# Lecture notes: a nanobody against a Roadblock/LAMTOR2 domain-containing protein

The target is a Roadblock/LAMTOR2 domain-containing protein from Chlorobiales, and the binder is a nanobody. Residues are numbered sequentially along each chain.

Target sequence: MRNFSEVISLFRGLPSVEGVLLIDSDGLTLVSSFSDKDAHIALSPTFHLLLDGMFKTLETIGESANQVCIVQDARVIFAIPVYDLILVVYSQKQYLAELQAKLHDTAAILQAIAKPNFQTT

Starting nanobody: QVQLQESGGGLVQPGGSLRLSCAASGSSVSRYPIGWYRQAPGKQRELVAAIGVWGSTEYADSVKGRFTISRDNAKNTVYLQMNSLKPEDTAVYYCTAQSRSRDTQYWGQGTQVTVSS

Predicted structure:
């Protein structure tokens, strides 16, 4: 079956992408594209709690979000919830139609991976 | 350990409506993706609808526009509203709490839905 590590490879052709994380709803990192030297850039447990709280607060008020974009001086951070996972993508600050299309395609692949596969006997 | 109990199944005429309930105990419904699966005799179990931890939803193409999944965290219950029912919707419907990333899977015992004139 597919595995979560394939998520990183989906972004290899996009030089604006600086890093990719896949975390679960408890804040455990399942997949990271960051090297050991860049590990300090990866999401802290506190940032995961912020994302989880934000999405759950939206649900409490009857709203939802398919994507969060955090704009910083030199970068943007995208967070896309899929089932009990969050895809987090660090990117250079620029407008890219290719990046948004890739985020959409990756979320669809994650939905397929995270959906349980049942086999008939 | 999560326990799931389905209710709300029954016999209904084509075009009718039913609302299935999935009551959870042992954990919050908000902690897992919750799905409704169905299995007709002689067929494989198939996903009907799912709701993620943060409220995103997914539907099988065959039920889009007719079925709605929702969650009530205060009652620890997930619902499947089924409208415009067709004979091909006849199946045992199962509620499941599943996380492939955590290799966990809980199932209810199922509730029969029969759509027949």
């Amino acid at each position: 079956m597919r595995n979560f590590s394939e998520v990183i490879s989906l972004f290899r052709g996009l030089p604006s992408v600086e890093g990719v994380l896949l975390i679960d709803s408890d804040g455990l990192t399942l997949v990271s594209s960051f090297s050991d030297k860049d590990a300090h850039i990866a999401l802290s447990p506190t940032f995961h709690l912020l994302l989880d709280g934000m999405f759950k607060t939206l649900e409490t008020i009857g709203e939802s979000a398919n994507q969060v974009c955090i704009v910083q001086d030199a970068r943007v951070i995208f967070a896309i919830p899929v089932y009990d996972l969050i895809l987090v993508v660090y990117s250079q600050k620029q407008y890219l139609a290719e990046l948004q299309a890739k985020l959409h395609d990756t979320a669809a692949i994650l939905q397929a991976i995270a959906k349980p596969n049942f086999q008939t006997t | 350990q999560v326990q799931l109990q389905e209710s709300g199944g029954g016999l209904v005429q084509p075009g009718g409506s039913l609302r299935l309930s999935c009551a959870a105990s042992g954990s919050s419904v908000s902690r897992y993706p919750i799905g409704w699966y169905r299995q007709a005799p002689g067929k494989q179990r198939e996903l009907v609808a799912a709701i993620g931890v943060w409220g995103s939803t997914e539907y099988a193409d065959s039920v889009k526009g007719r079925f709605t999944i929702s969650r009530d965290n205060a009652k620890n219950t997930v619902y499947l509203q089924m409208n415009s029912l067709k004979p091909e919707d006849t199946a045992v419907y199962y509620c499941t709490a599943q996380s492939r990333s955590r290799d966990t899977q809980y199932w209810g015992q199922g509730t029969q839905v029969t759509v027949s004139s």

Nothing here was measured: the structures are computed, and each effect comes from comparing how well a structure prediction model rated the interfaces.

## Ser30Ala, Pro33Tyr, Val53Tyr

The first mutant changed serine 30 to alanine, proline 33 to tyrosine and valine 53 to tyrosine. It was a far poorer predicted binder than the starting design, which remained the best design so far. Pro33 (CDR1) and Val53 (CDR2) had both rested against the target's Tyr83 and Asp84, and Val53 also shared a backbone-to-backbone hydrogen bond with Tyr83. The model could not place the mutant with confidence. Two bulky rings may have been too large for this spot, though the changes were not separated.

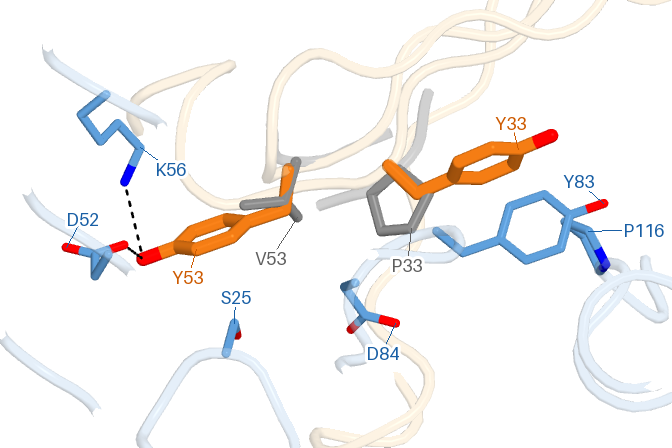
Valine 53 to tyrosine and proline 33 to tyrosine near the target's Tyr83, Asp84 and Pro116, with old side chains gray, new ones orange and target residues blue. Throughout, dashed lines are the polar contacts of just the one model drawn; a bond that most other predictions lack is treated as absent in the text.

## Ser30Asp, Gly52Ser, Trp54Val

Here serine 30 became aspartate, glycine 52 serine and tryptophan 54 valine. The mutant was a far poorer predicted binder and was dropped. Trp54, in CDR2, had lain among the target's Phe55, Lys56, Pro81 and Ile86, with a hydrogen bond to Asp52. Valine is much smaller and cannot make that bond, which may be why no reliable placement emerged; the other two changes could also have contributed.

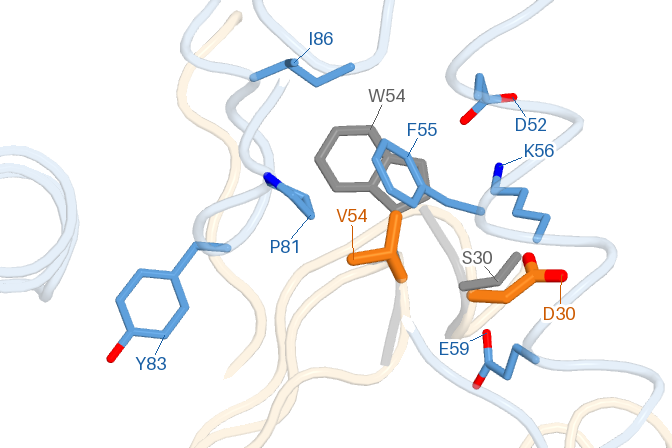
Tryptophan 54 to valine and serine 30 to aspartate, laid onto the earlier design's pose, near the target's Asp52, Phe55, Lys56 and Ile86.

## Arg31Lys, Trp54Met, Ser99Asn

This mutant combined arginine 31 to lysine, tryptophan 54 to methionine and serine 99 to asparagine. Again the result was a far poorer predicted binder, so the best design so far stood. Arg31 (CDR1) had formed a salt bridge with the target's Asp26, and Ser99 (CDR3) a hydrogen bond to Asp84. The mutant's position on the target was uncertain. Methionine is greasy but has neither a ring nor a group to replace tryptophan's hydrogen bond, a possible reason for the drop.

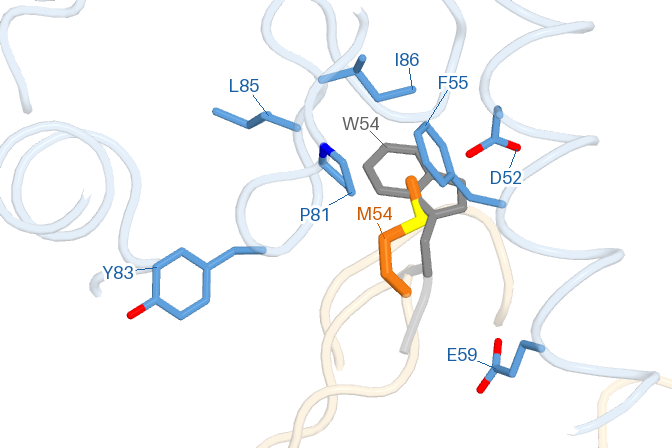
Tryptophan 54 to methionine near the target's Asp52, Phe55, Pro81 and Ile86.

## Ser30Thr, Gly55Pro, Arg102Lys

Serine 30 was changed to threonine, glycine 55 to proline and arginine 102 to lysine. Predicted binding was far poorer, and none of the changes was carried forward. Arg102, in CDR3, had bridged the target's Asp26 and Asp84 and hydrogen-bonded to Ser25. Lysine keeps the charge but offers fewer hydrogen bonds. Proline is also rigid, and may have disturbed the CDR2 loop. With no dependable pose, the contacts cannot say which change mattered.

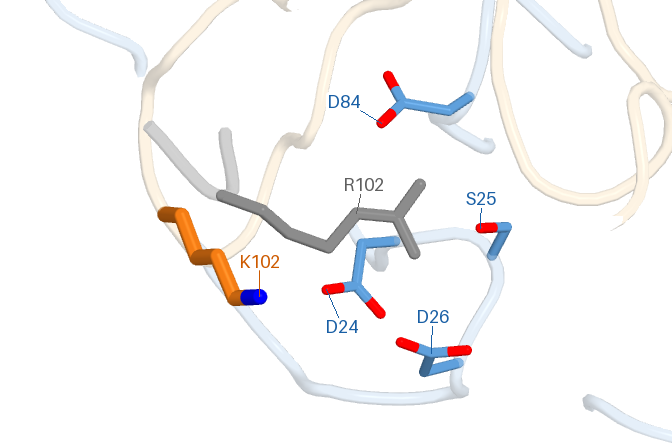
Arginine 102 to lysine, laid onto the earlier design's pose, near the target's Ser25, Asp26 and Asp84.

## Trp54Tyr, Ser101Arg

Tryptophan 54 became tyrosine and serine 101 became arginine. This mutant was neither a better nor a poorer predicted binder, and the best design so far was left unchanged. Tyr54 kept the hydrogen bond to the target's Asp52 and most of the surrounding contacts, losing those with Asp84 and Leu85. In CDR3, Arg101 gave up Ser101's contacts with Phe4 and Asp84 for a salt bridge with Asp26. Gains and losses may have roughly cancelled.

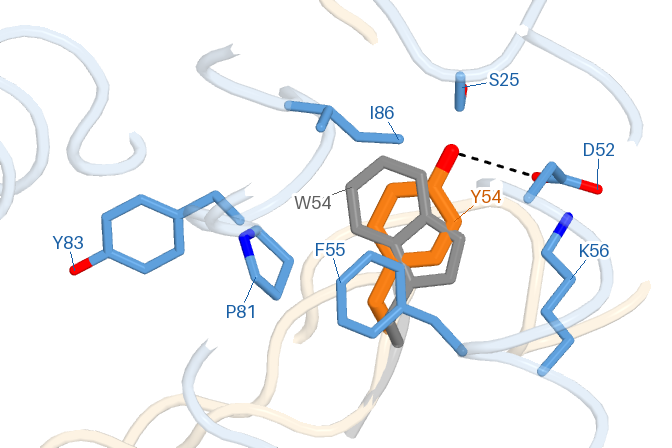
Tryptophan 54 to tyrosine near the target's Asp52, Phe55, Pro81 and Ile86.

## Gly52Ser, Arg100Trp

Glycine 52 was changed to serine and arginine 100 to tryptophan. The outcome was a far poorer predicted binder, and the design did not advance. Arg100, in CDR3, had lain against the target's Ala114 and hydrogen-bonded to the backbone of Ile113. Tryptophan lacks arginine's charge and is bulkier, which may have suited this site badly. The model settled on no trustworthy pose.

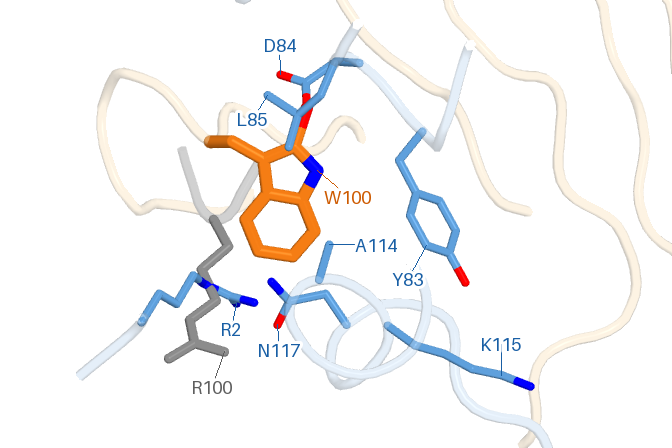
Arginine 100 to tryptophan near the target's Arg2, Asp84, Ala114 and Lys115.

## Arg31Lys, Glu58Asp, Ser101Gly

The changes were arginine 31 to lysine, glutamate 58 to aspartate and serine 101 to glycine. Together they made a poorer predicted binder, by a plain margin, and were discarded. Lys31 lost the salt bridge with the target's Asp26, leaving a hydrogen bond from its backbone to Ser25. Asp58, in CDR2, kept the salt bridge with Lys115 but lost the hydrogen bond to Tyr83, perhaps because its side chain is shorter. Gly101 had no side chain to replace serine's contacts with Phe4 and Asp84.

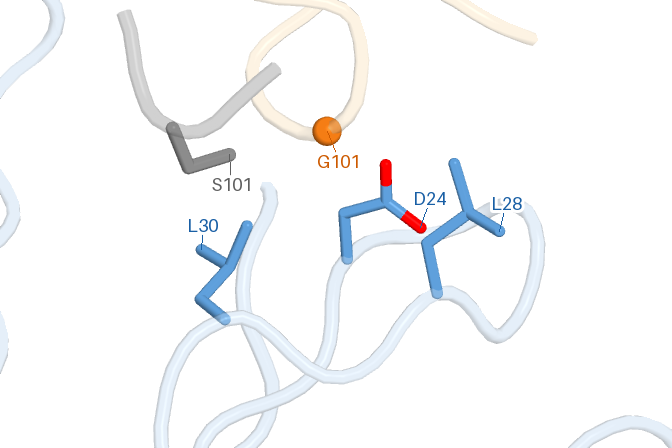
Serine 101 to glycine, with the old binder laid onto the new pose, near the target's Asp24, Leu28 and Leu30.

## Pro33Phe, Arg100Phe, Ser101Phe

Proline 33, arginine 100 and serine 101 all became phenylalanine. This was a far poorer predicted binder, and the best design so far stayed in place. Two CDR3 side chains that had hydrogen-bonded to the target were replaced by rings that cannot do so. That loss of polarity, plus the added bulk, may explain why the model found no firm placement.

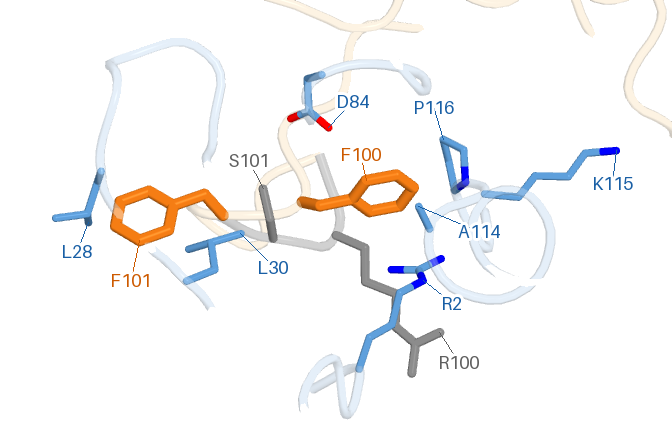
Arginine 100 to phenylalanine and serine 101 to phenylalanine near the target's Arg2, Asp84, Ala114 and Pro116.

## Gly35Ile, Gly52Tyr, Trp54Tyr

Glycine 35 was changed to isoleucine, glycine 52 to tyrosine and tryptophan 54 to tyrosine. The mutant was a better predicted binder, and all three changes were carried forward. Ile35 (CDR1) now touched the target's Pro116, and Tyr52 lay against Tyr83 and Pro116, where the glycines had offered almost nothing. Tyr54 stayed beside Phe55, Pro81 and Ile86, though Glu58 lost its hydrogen bond to Tyr83. The added nonpolar and aromatic surface probably helped, but the credit is shared.

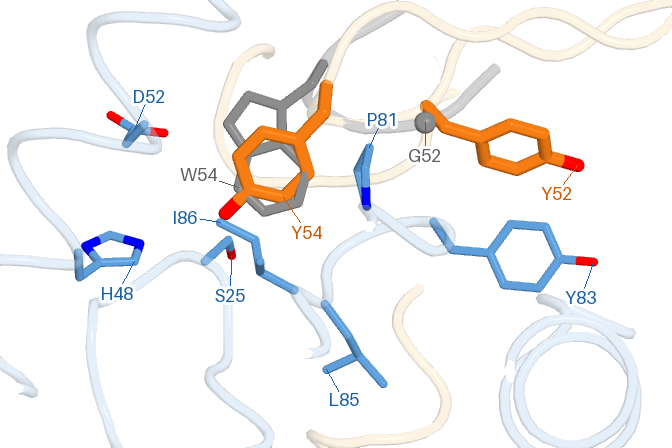
Tryptophan 54 to tyrosine and glycine 52 to tyrosine near the target's Asp52, Pro81, Tyr83 and Ile86.

## Gln98Tyr, Arg100Glu

Glutamine 98 became tyrosine and arginine 100 became glutamate. That gave a better predicted binder still, and both changes were adopted. In CDR3, Tyr98 reached the target's Pro116, Asn117 and Phe118, where Gln98 had met only Pro116. Arg100 had sat close to the target's Arg2, like charge near like; Glu100 formed a salt bridge with it instead. Both effects plausibly helped, but they were not tested apart.

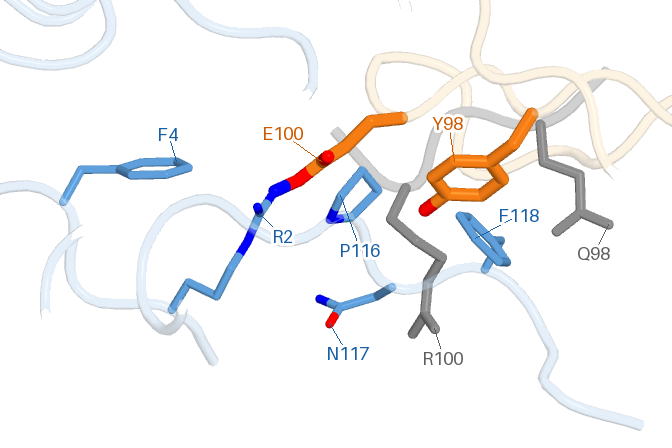
Arginine 100 to glutamate and glutamine 98 to tyrosine, with the old binder laid onto the new pose, near the target's Arg2, Pro116 and Phe118.

## Pro33Ser, Ile35Lys, Glu100Arg

Proline 33 was changed to serine, isoleucine 35 to lysine and glutamate 100 back to arginine. This too was a better predicted binder, and it became the best design so far. Arg100 now made a salt bridge with the target's Asp84 and a hydrogen bond to the backbone of Ala114, replacing Glu100's bridge to Arg2. Ser33 and Lys35 both lay against Phe118. The opposite charges of Arg100 and Asp84 may account for part of the gain.

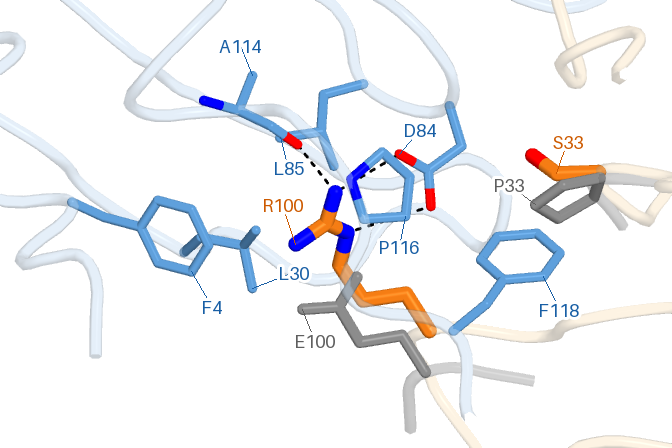
Glutamate 100 to arginine and proline 33 to serine near the target's Asp84, Leu85, Ala114 and Phe118.

## Ser33Ala, Tyr54Leu

Serine 33 became alanine and tyrosine 54 became leucine. The mutant was a far poorer predicted binder and was rejected. The binder shifted on the target: Leu54 touched only Gln111, losing Tyr54's whole set of neighbors and its hydrogen bond to Asp52. Leucine has no ring or hydroxyl, a likely part of the cause, although Ala33 also moved from Phe118 to Pro116.

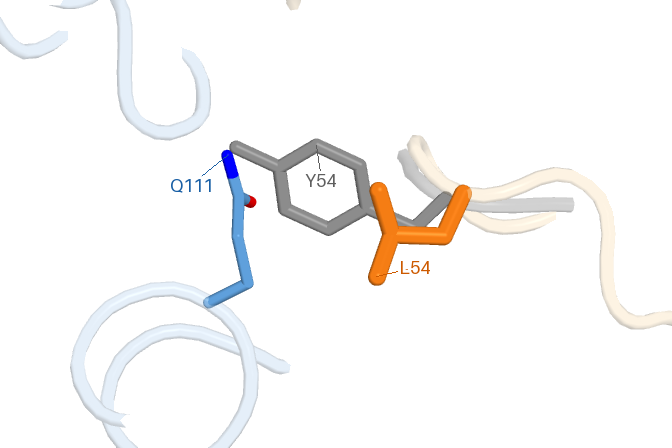
Tyrosine 54 to leucine, with the old binder laid onto the new pose, near the target's Gln111.

## Tyr54Leu, Tyr98Gly, Arg100Asn

Tyrosine 54 was changed to leucine, tyrosine 98 to glycine and arginine 100 to asparagine. Predicted binding was again far poorer, and the best design so far held. The changes removed two aromatic rings, one near the target's Phe55 and Pro81 and one near Pro116 and Phe118, along with the positive charge facing Asp84. Losing so much at once could well leave the pose unsettled, as it was here.

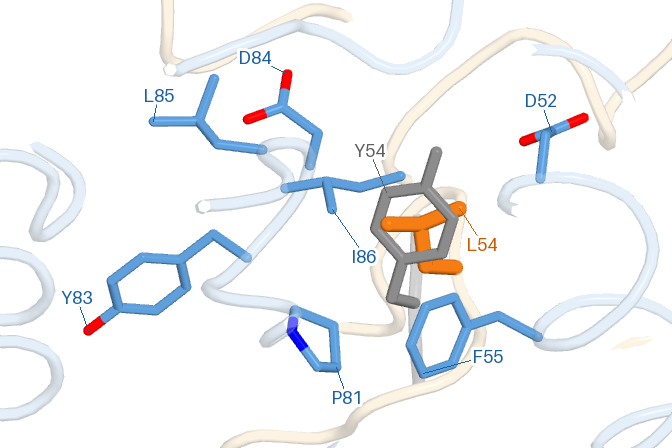
Tyrosine 54 to leucine near the target's Asp52, Phe55, Pro81 and Ile86.

## Tyr54Phe, Ser99Ala, Ser101Lys

Tyrosine 54 became phenylalanine, serine 99 alanine and serine 101 lysine. The result was a far poorer predicted binder, and nothing was carried forward. Phe54 kept most of the ring's neighbors but, lacking a hydroxyl, lost the hydrogen bond to the target's Asp52. Lys101 gained a salt bridge with Asp26, while Ser99 had no steady contact to lose. The missing hydrogen bond may have counted, but the contacts do not fully explain so large a drop.

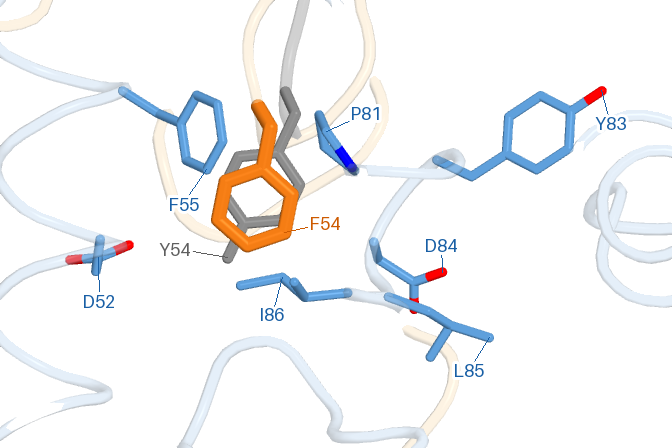
Tyrosine 54 to phenylalanine near the target's Asp52, Phe55, Pro81 and Tyr83.

## Tyr52Leu, Ser56Ala

Tyrosine 52 was changed to leucine and serine 56 to alanine, both in CDR2. This was a far poorer predicted binder, so Tyr52 and Ser56 remained. Leu52 still touched the target's Tyr83 and Pro116, and Ala56 gained contact with Tyr83. Elsewhere, Ser33 and Lys35 lost Phe118. Leucine's lack of an aromatic ring may matter, but the contacts only partly explain the result.

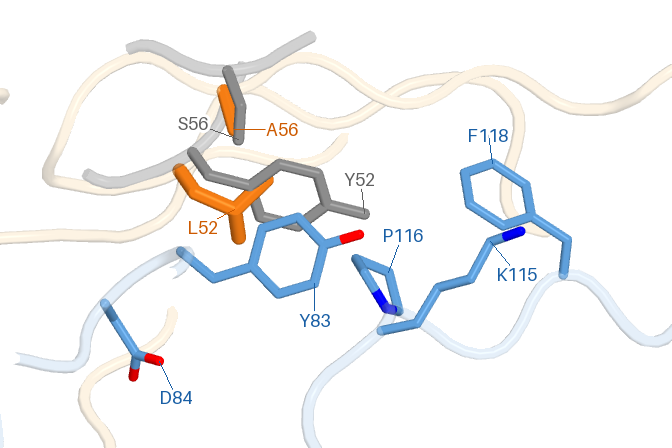
Tyrosine 52 to leucine and serine 56 to alanine near the target's Tyr83, Lys115, Pro116 and Phe118.

## Ser33Val, Tyr54Phe, Arg102Asn

Serine 33 became valine, tyrosine 54 phenylalanine and arginine 102 asparagine. It proved a far poorer predicted binder and was set aside. Val33 touched the target's Pro116 as well as Phe118, and Arg102 had no steady contact to give up by this stage. Phe54 kept its aromatic surroundings but not the hydrogen bond to Asp52, a plausible though incomplete explanation.

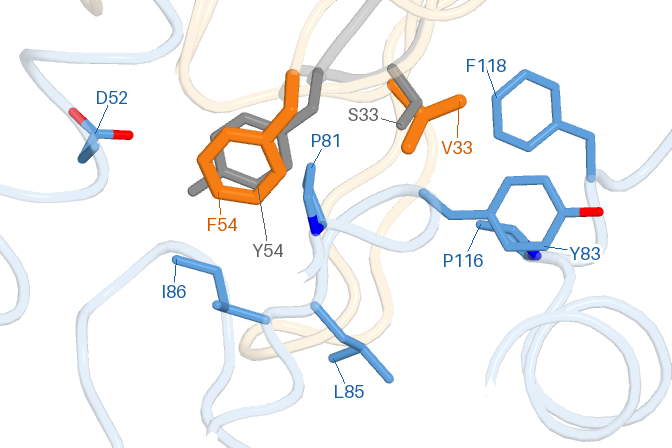
Tyrosine 54 to phenylalanine and serine 33 to valine near the target's Asp52, Pro81, Ile86 and Phe118.

## Ser33Asp, Tyr52Phe

Serine 33 was changed to aspartate and tyrosine 52 to phenylalanine. The mutant was a far poorer predicted binder, and the best design so far was unchanged. The binder took up a different pose, in which Asp33 had no steady contact and Phe52 met the target's Phe118 instead of Tyr83 and Pro116. A charged side chain is a poor match for Phe118, which may have contributed, but the two changes cannot be separated.

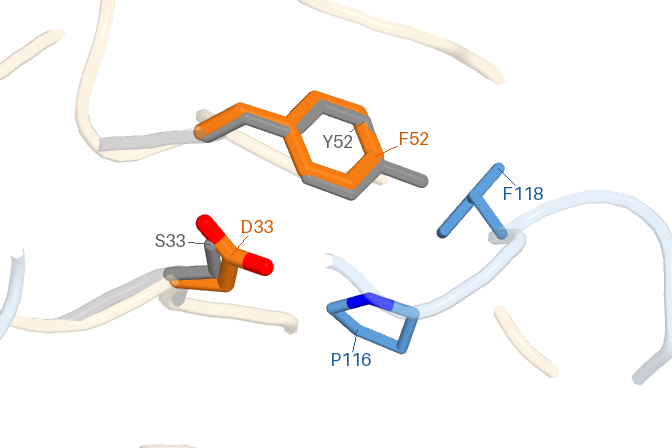
Tyrosine 52 to phenylalanine and serine 33 to aspartate, with the old binder laid onto the new pose, near the target's Pro116 and Phe118.

## The best design overall

The best was the mutant that brought in Ser33, Lys35 and Arg100, on top of the earlier Tyr52, Tyr54 and Tyr98. It was a far better predicted binder than the starting design.

Final sequence: QVQLQESGGGLVQPGGSLRLSCAASGSSVSRYSIKWYRQAPGKQRELVAAIYVYGSTEYADSVKGRFTISRDNAKNTVYLQMNSLKPEDTAVYYCTAYSRSRDTQYWGQGTQVTVSS

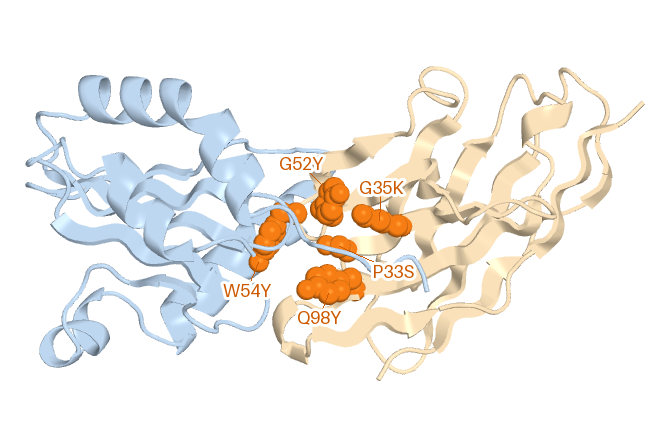
The whole final complex, with the target pale blue, the binder pale orange and the side chains that differ from the start as orange spheres.

## What this target wants from a binder

The predictions favor an aromatic side chain with a polar group at position 54, set among the target's Phe55, Pro81 and Ile86 and hydrogen-bonded to Asp52. Tyrosine served there; valine, methionine, leucine and phenylalanine appeared only in far poorer predicted binders, always alongside other changes. Tyrosines at 52 and 98 suit the surface formed by Tyr83, Pro116 and Phe118.

At position 100, arginine facing Asp84 is favored in the final setting. Glutamate also worked in an earlier one, while tryptophan, phenylalanine and asparagine came with far poorer predictions. Arg31 and Glu58 are best kept for their salt bridges with Asp26 and Lys115. Position 33 favors small, polar serine: large rings, alanine, valine and aspartate all appeared in far poorer mutants. Lysine at 35 is compatible with Phe118, though its own share of the gain is unknown.

The things to avoid are losing the ring or hydroxyl at 54, and putting bulky rings at 33 or 100. Because every mutant combined changes, these lessons are leanings, not proofs.